The binder covered an arginine-rich surface of the FAD assembly factor SdhE, where a helix bearing a tryptophan runs into a short loop. All structures and binding effects described here were predicted by computation, and none was measured.

Target sequence: MRTKDRGLRIEDQVQDAGRGEISSLSPQSSMLDPAALQRVRWRCRRGLLELDIVFGRFVDTHYSGLTASERQTFDELLDMPDNPLWDMISGRKETETESQAALLAKIKSV

Starting minibinder, 64 residues: QPFGYSREELLKIIKKAYKLVLKNDPNERLRESFADFIDYVESNPEISAEEIYEDYKSLLKQFQ

A model of the two together, with the target as the first chain:
């Protein structure tokens, strides 16, 4: 006797859940690759405290919503040493591309 | 690849470097970044030795 078989088969639950959870199809939600997020977090730990704080906030707020192009631009920024990177964020150094400028605007808004 | 190290050998080298950082370097953010990097490598066995080596070089560059 299957007491748990009150018409609540796994297939039924999945179908019912599928109908009710269409709204969860939003892109860039918590479906991010966990390894990619973990990698970006260690790359965001910096020797300069100001960078460490800003990047931590930026990842928490914006990373899941970045396009592939924006993630590539962020990876390039993260390859820079702390001082020239901070100079660029603080406005002492010009950005090299419009993509950098747009991404830095998001970084600075945190 | 380029240096002939396996994933396991490279991880041993990185962990040895981390022990030296713990002993001799007061920079808390470097210690935390090292620890996070090691956790990242150990948690993701599909990452190749070449990818680990490139990322390790990037880690060190960030703290120059």

The binder's second and third helices lay against this surface, chiefly between target Ala35 and Asp52. Each design was compared with its parent, the best design up to that point.

Changing binder Asp39 to Asn was predicted to weaken binding. In the second helix, the aspartate had hydrogen-bonded to target Gln38. An amide can also form hydrogen bonds, so the charge may have mattered, but the variant could not be placed reliably on the target.

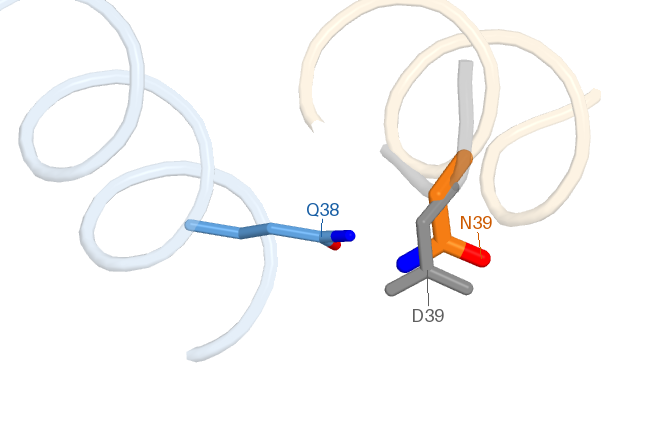
Binder Asp39 to Asn beside target Gln38, with the old side chain gray, the new one orange and the target residue blue. In every panel, a dashed line is a polar contact in that particular model; the text counts only contacts that most of the models share.

With binder Ser33 changed to Ala, in the same helix, predicted affinity fell. Serine had hydrogen-bonded to the backbone of target Trp42 and rested against Arg45. No dependable complex emerged, but losing the hydroxyl is a plausible cause.

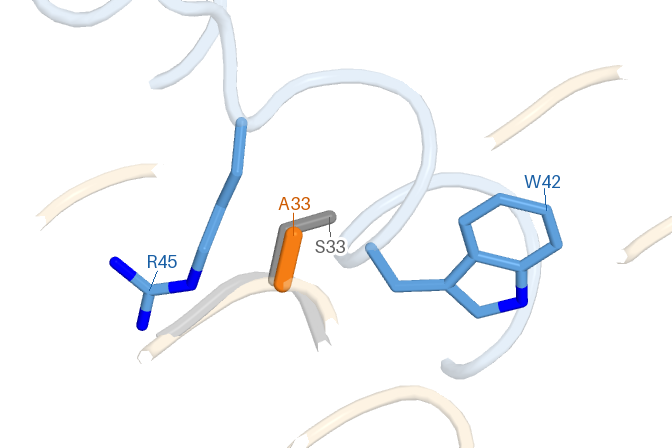
Binder Ser33 to Ala, overlaid on the parent's pose, with target Trp42 and Arg45.

Binder Gln62 to Lys, in the third helix, came out far ahead in the prediction and was carried forward. Glutamine had hydrogen-bonded to the backbone of target Arg43, whereas lysine reached the backbones of Trp42, Arg43 and Arg45. The binder shifted, bringing its Leu30 against target Arg46. Carbonyls exposed at the end of a helix suit an ammonium group, which probably outweighed the nearby positive charge of Arg46.

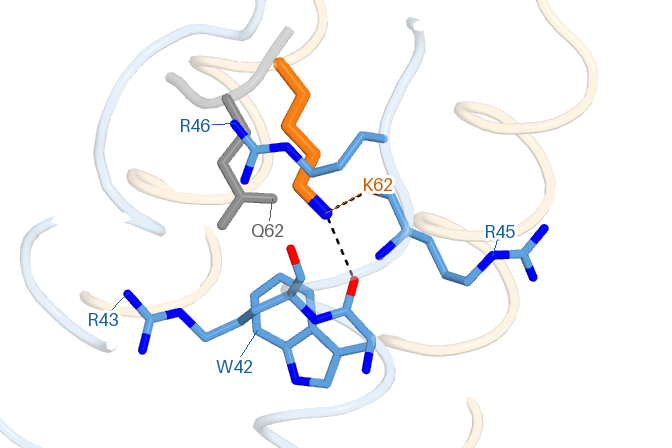
Binder Gln62 to Lys, with the parent overlaid on the new pose, beside target Trp42, Arg43, Arg45 and Arg46.

Pairing binder Asn24 to Glu with Leu30 to Phe lowered predicted affinity sharply. Asn24, in the first helix, had no lasting target contact, while Leu30, in the second, lay against target Arg46 and Gly47. A ring might crowd that loop, but the binding mode was uncertain and neither mutation was tested alone.

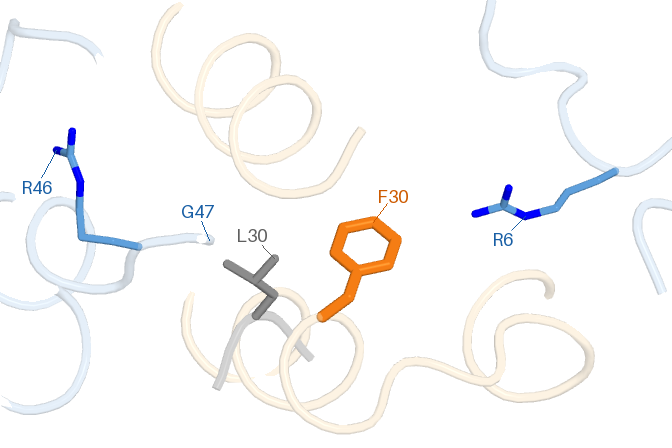
Binder Leu30 to Phe, with target Arg6, Arg46 and Gly47.

The mutation of binder Tyr40 to Asn was predicted to be very harmful. From the second helix, tyrosine had spread across target Gln38, Arg39 and Trp42. The variant gave no trustworthy complex, and a short amide probably could not replace that broad surface.

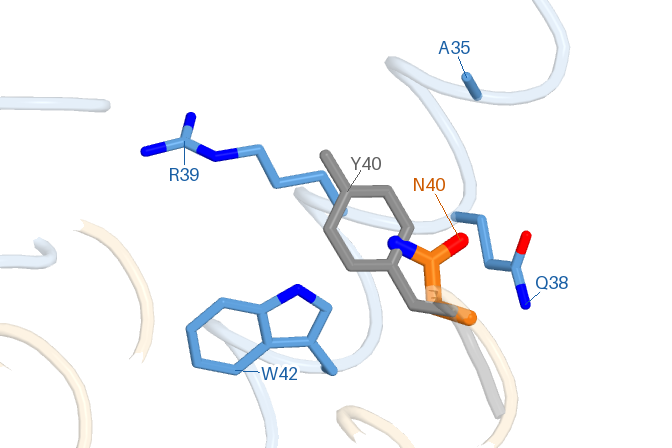
Binder Tyr40 to Asn, overlaid on the parent's pose, with target Ala35, Gln38, Arg39 and Trp42.

Predicted affinity rose greatly when binder Phe3 became Pro, and this design became the parent. Neither residue, in the loop near the N terminus, made steady contact with the target. The binder's placement changed, but the contacts do not explain the gain.

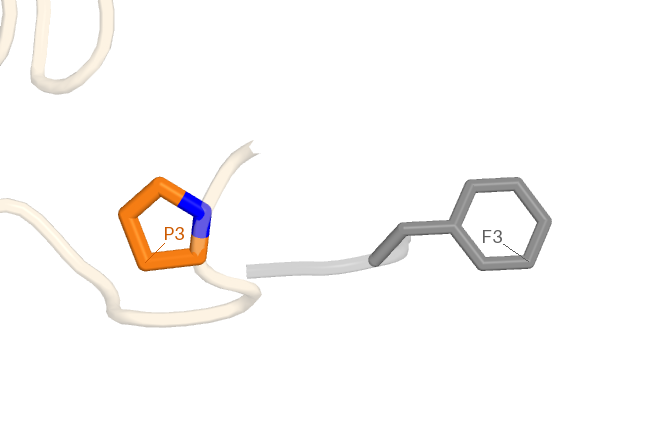
Binder Phe3 to Pro, with the parent overlaid on the new pose and no target residue close enough to draw.

A design combining binder Ser33 to Trp and Asp39 to Glu came out far behind in the prediction. Its placement was unresolved. Tryptophan may have been too large for serine's spot against target Trp42 and Arg45, and the longer acid may have disturbed the hydrogen bond to target Gln38. These effects could not be separated.

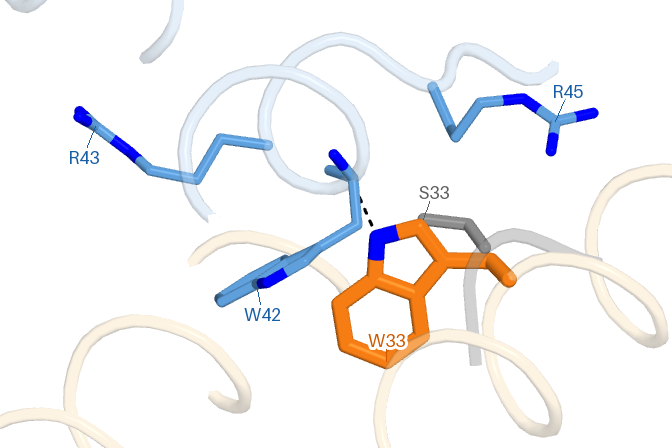
Binder Ser33 to Trp, with target Trp42, Arg43 and Arg45.

Together, binder Asp25 to Thr and Asp36 to Glu were predicted to strengthen binding, and both were kept. Loop position 25 had no steady target contact before or after. In the parent, Asp36 of the second helix lay only against target Trp42; glutamate kept that contact and also packed against target Arg45, forming a salt bridge. The binder moved, and its Leu30 left target Arg46. The acid's longer reach is an appealing explanation, although Thr25 may have contributed.

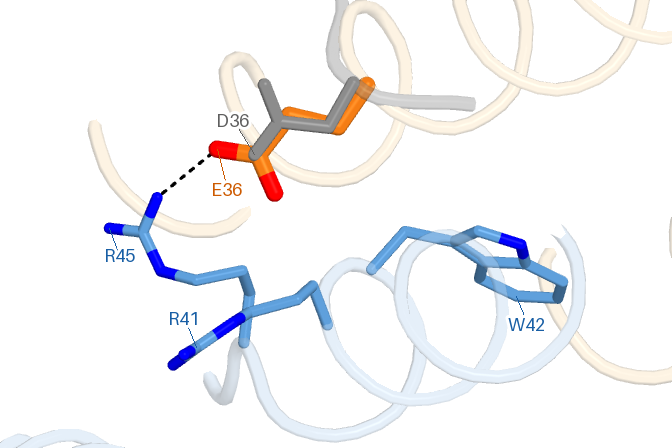
Binder Asp36 to Glu, with target Arg41, Trp42 and Arg45.

Predicted affinity was lower for binder Asn27 to Ala. This loop asparagine had hydrogen-bonded to the backbone of target Gly47. Alanine made no lasting contact, and binder Glu36 also stopped packing against target Arg45, suggesting that the hydrogen bond helped to position neighbouring parts of the interface.

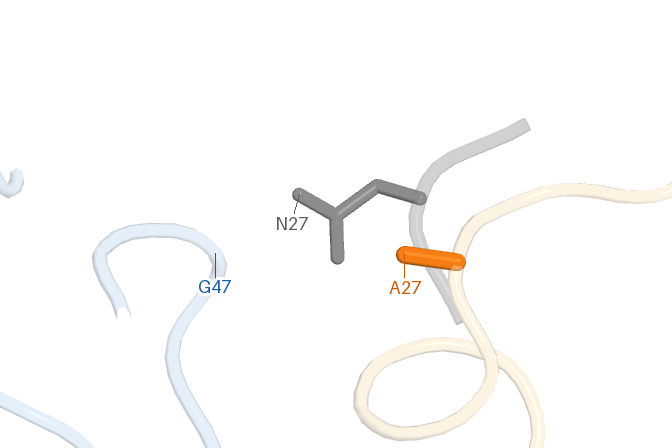
Binder Asn27 to Ala, with target Gly47.

Binder Glu32 to Gln with Tyr40 to Phe, both in the second helix, was predicted to be harmful. Glu32 had lain against target Arg45 in a salt bridge, but neutral glutamine only grazed it. Phenylalanine preserved the ring's contacts with target Gln38, Arg39 and Trp42 and added Ala35. The lost salt bridge seems the likelier cause, though a cost from removing the tyrosine hydroxyl cannot be excluded.

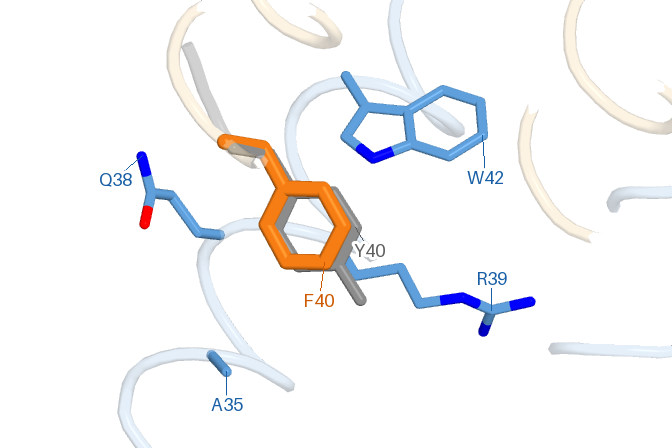
Binder Tyr40 to Phe, with target Ala35, Gln38, Arg39 and Trp42.

When binder Lys62 was changed to Tyr, predicted affinity fell steeply. No reliable arrangement was found for this variant. A bulky, neutral ring presumably could not reproduce lysine's hydrogen bonds to the target backbone at Trp42, Arg43 and Arg45, a reading consistent with lysine's advantage over glutamine.

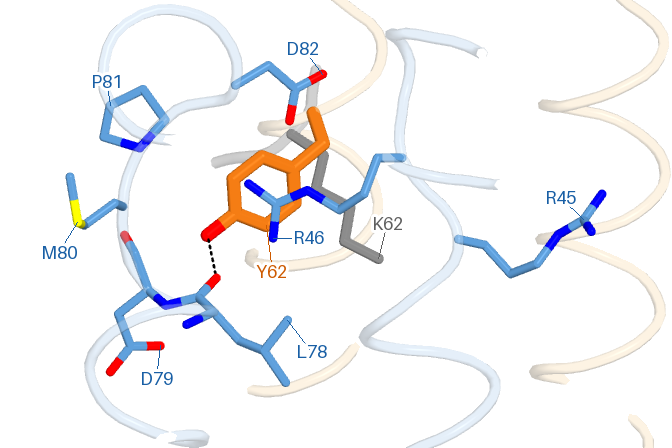
Binder Lys62 to Tyr, with target Arg45, Arg46 and the stretch from Leu78 to Asp82.

Changing binder Leu30 to Tyr was predicted to weaken binding greatly. Leucine had rested on target Gly47, while tyrosine found no steady partner. Binder Phe63 gained contact with target Arg46 and Gly47, but binder Asn27 lost its hydrogen bond to Gly47, and binder Lys62 no longer packed against target Arg43. An aromatic ring may fit poorly here, as the earlier design containing Phe30 also hinted.

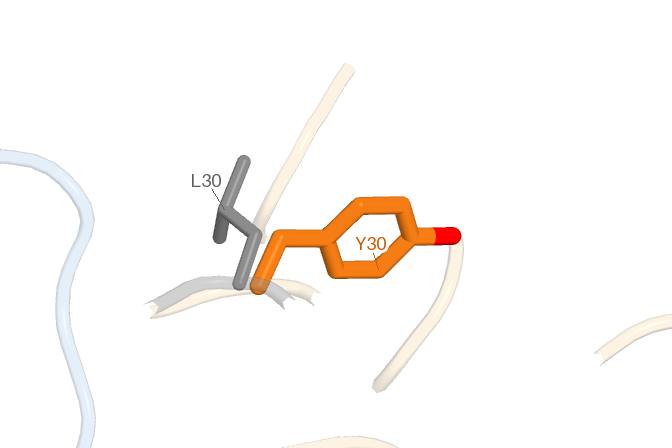
Binder Leu30 to Tyr, with the parent overlaid on the new pose and no target residue near enough to show.

The combination of binder Arg29 to Ile and Ser43 to Asp was predicted to be harmless, but offered no clear gain and was not kept. Arg29, early in the second helix, had hydrogen-bonded to the backbones of target Arg46 and Gly47. Isoleucine gave up those bonds and lay against target Arg45, Arg46 and Asp52. At the helix's other end, Asp43 gained a hydrogen bond to target Gln38 as binder Asp39 lost its own, and binder Glu32 stopped packing against Arg45. Gains and losses may have cancelled.

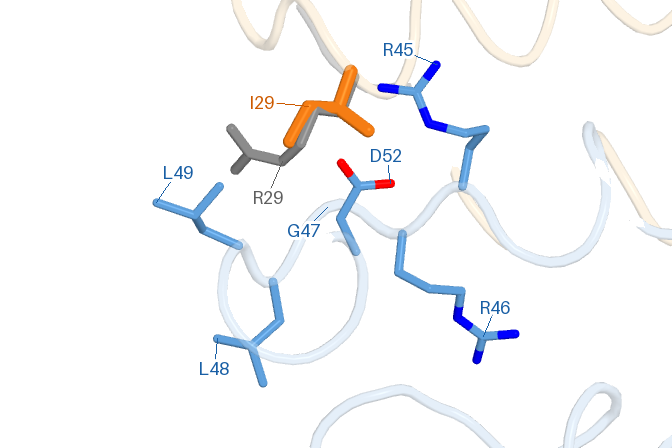
Binder Arg29 to Ile, with target Arg45 through Leu49 and Asp52.

Binder Phe37 to Tyr, midway along the second helix, came out far behind in the prediction. Both rings touched target Trp42, but packing was lost elsewhere: binder Glu32 on target Arg45, binder Glu36 on target Trp42, and binder Asp55 on target Arg39. Accommodating the added hydroxyl may have disturbed the surrounding side chains, so a preserved local contact did not guarantee a preserved interface.

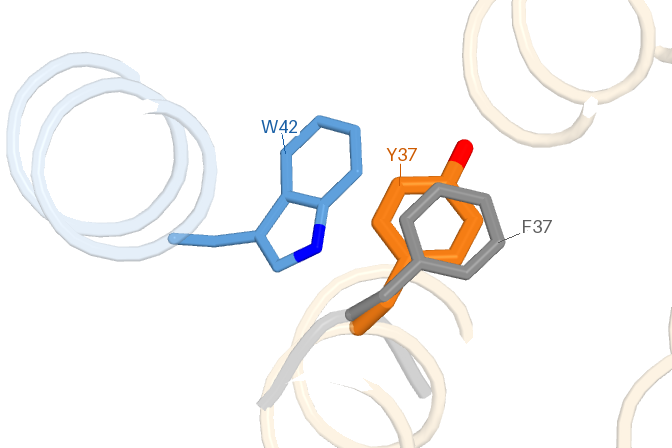
Binder Phe37 to Tyr, with target Trp42.

Predicted affinity was essentially unchanged by binder Ser43 to His, and the parent was retained. Both side chains merely brushed target Gln38, which suggests a tolerant position at the rim.

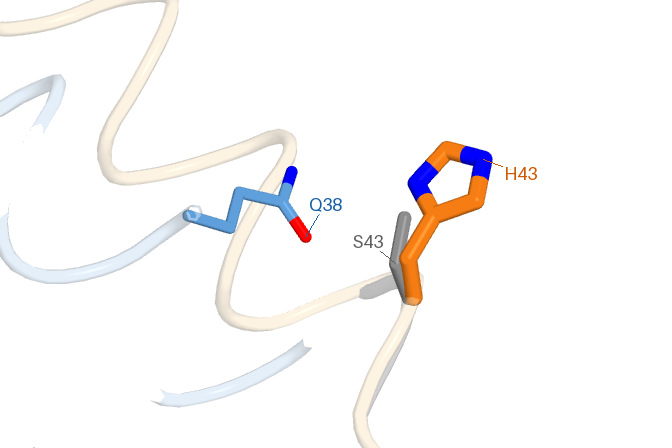
Binder Ser43 to His, with target Gln38.

Mutating binder Tyr40 to Glu and Asp55 to Ile was predicted to be severely harmful. Asp55, in the third helix, had formed a salt bridge with target Arg39 and, like Tyr40, had lain against both Arg39 and Trp42. The variant's contacts could not be established. Loss of the ring, loss of the salt bridge or both could account for the result.

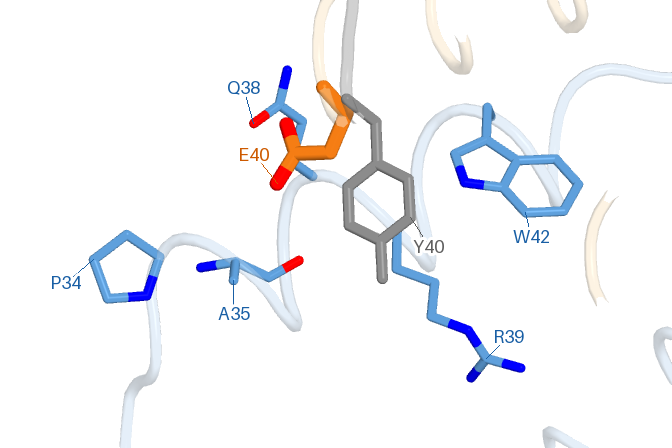
Binder Tyr40 to Glu, overlaid on the parent's pose, with target Pro34, Ala35, Gln38, Arg39 and Trp42.

Binder Asp55 to Trp gave a much lower predicted affinity. It too produced no convincing complex. Because Tyr40 remained, position 55 appeared to matter in itself, probably because a compact acid complements target Arg39 in a way that a large neutral ring cannot.

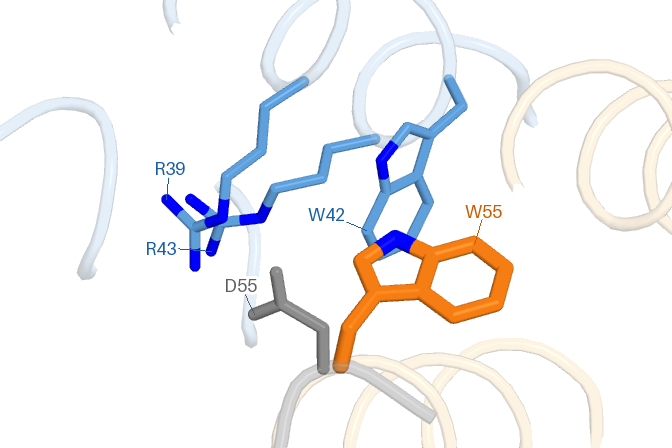
Binder Asp55 to Trp, overlaid on the parent's pose, with target Arg39, Trp42 and Arg43.

The best design overall carried Phe3 to Pro, Asp25 to Thr, Asp36 to Glu and Gln62 to Lys. It came out far ahead of the starting binder in the prediction, and its interface was modelled with confidence.

Its sequence: QPPGYSREELLKIIKKAYKLVLKNTPNERLRESFAEFIDYVESNPEISAEEIYEDYKSLLKKFQ

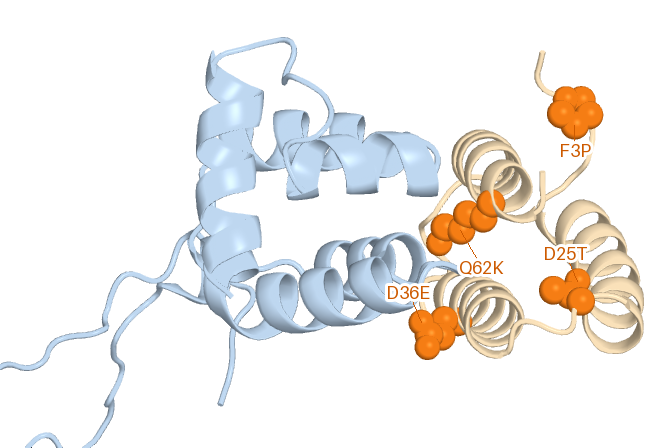
The whole complex, with the target pale blue, the binder pale orange and side chains that differ from the start as orange spheres.

The predictions favored a binder that surrounded target Trp42 with nonpolar surface from Phe37, Tyr40 and Leu59, and met the flanking arginines with acids: Glu32 and Glu36 for target Arg45, and Asp55 for target Arg39. They also favored hydrogen bonds to the target's backbone, from a lysine at binder position 62, a small serine at 33 and an asparagine at 27. Leucine was preferred at binder position 30 beside target Gly47, aspartate at 39 beside target Gln38, and proline at 3 for reasons the contacts did not reveal.

Binder position 43 appeared tolerant, as did 29 in the one combination tried. The predictions argued against tyrosine at binder positions 30, 37 and 62, against giving up the ring at 40, and against replacing the acids at 39 and 55 with neutral side chains.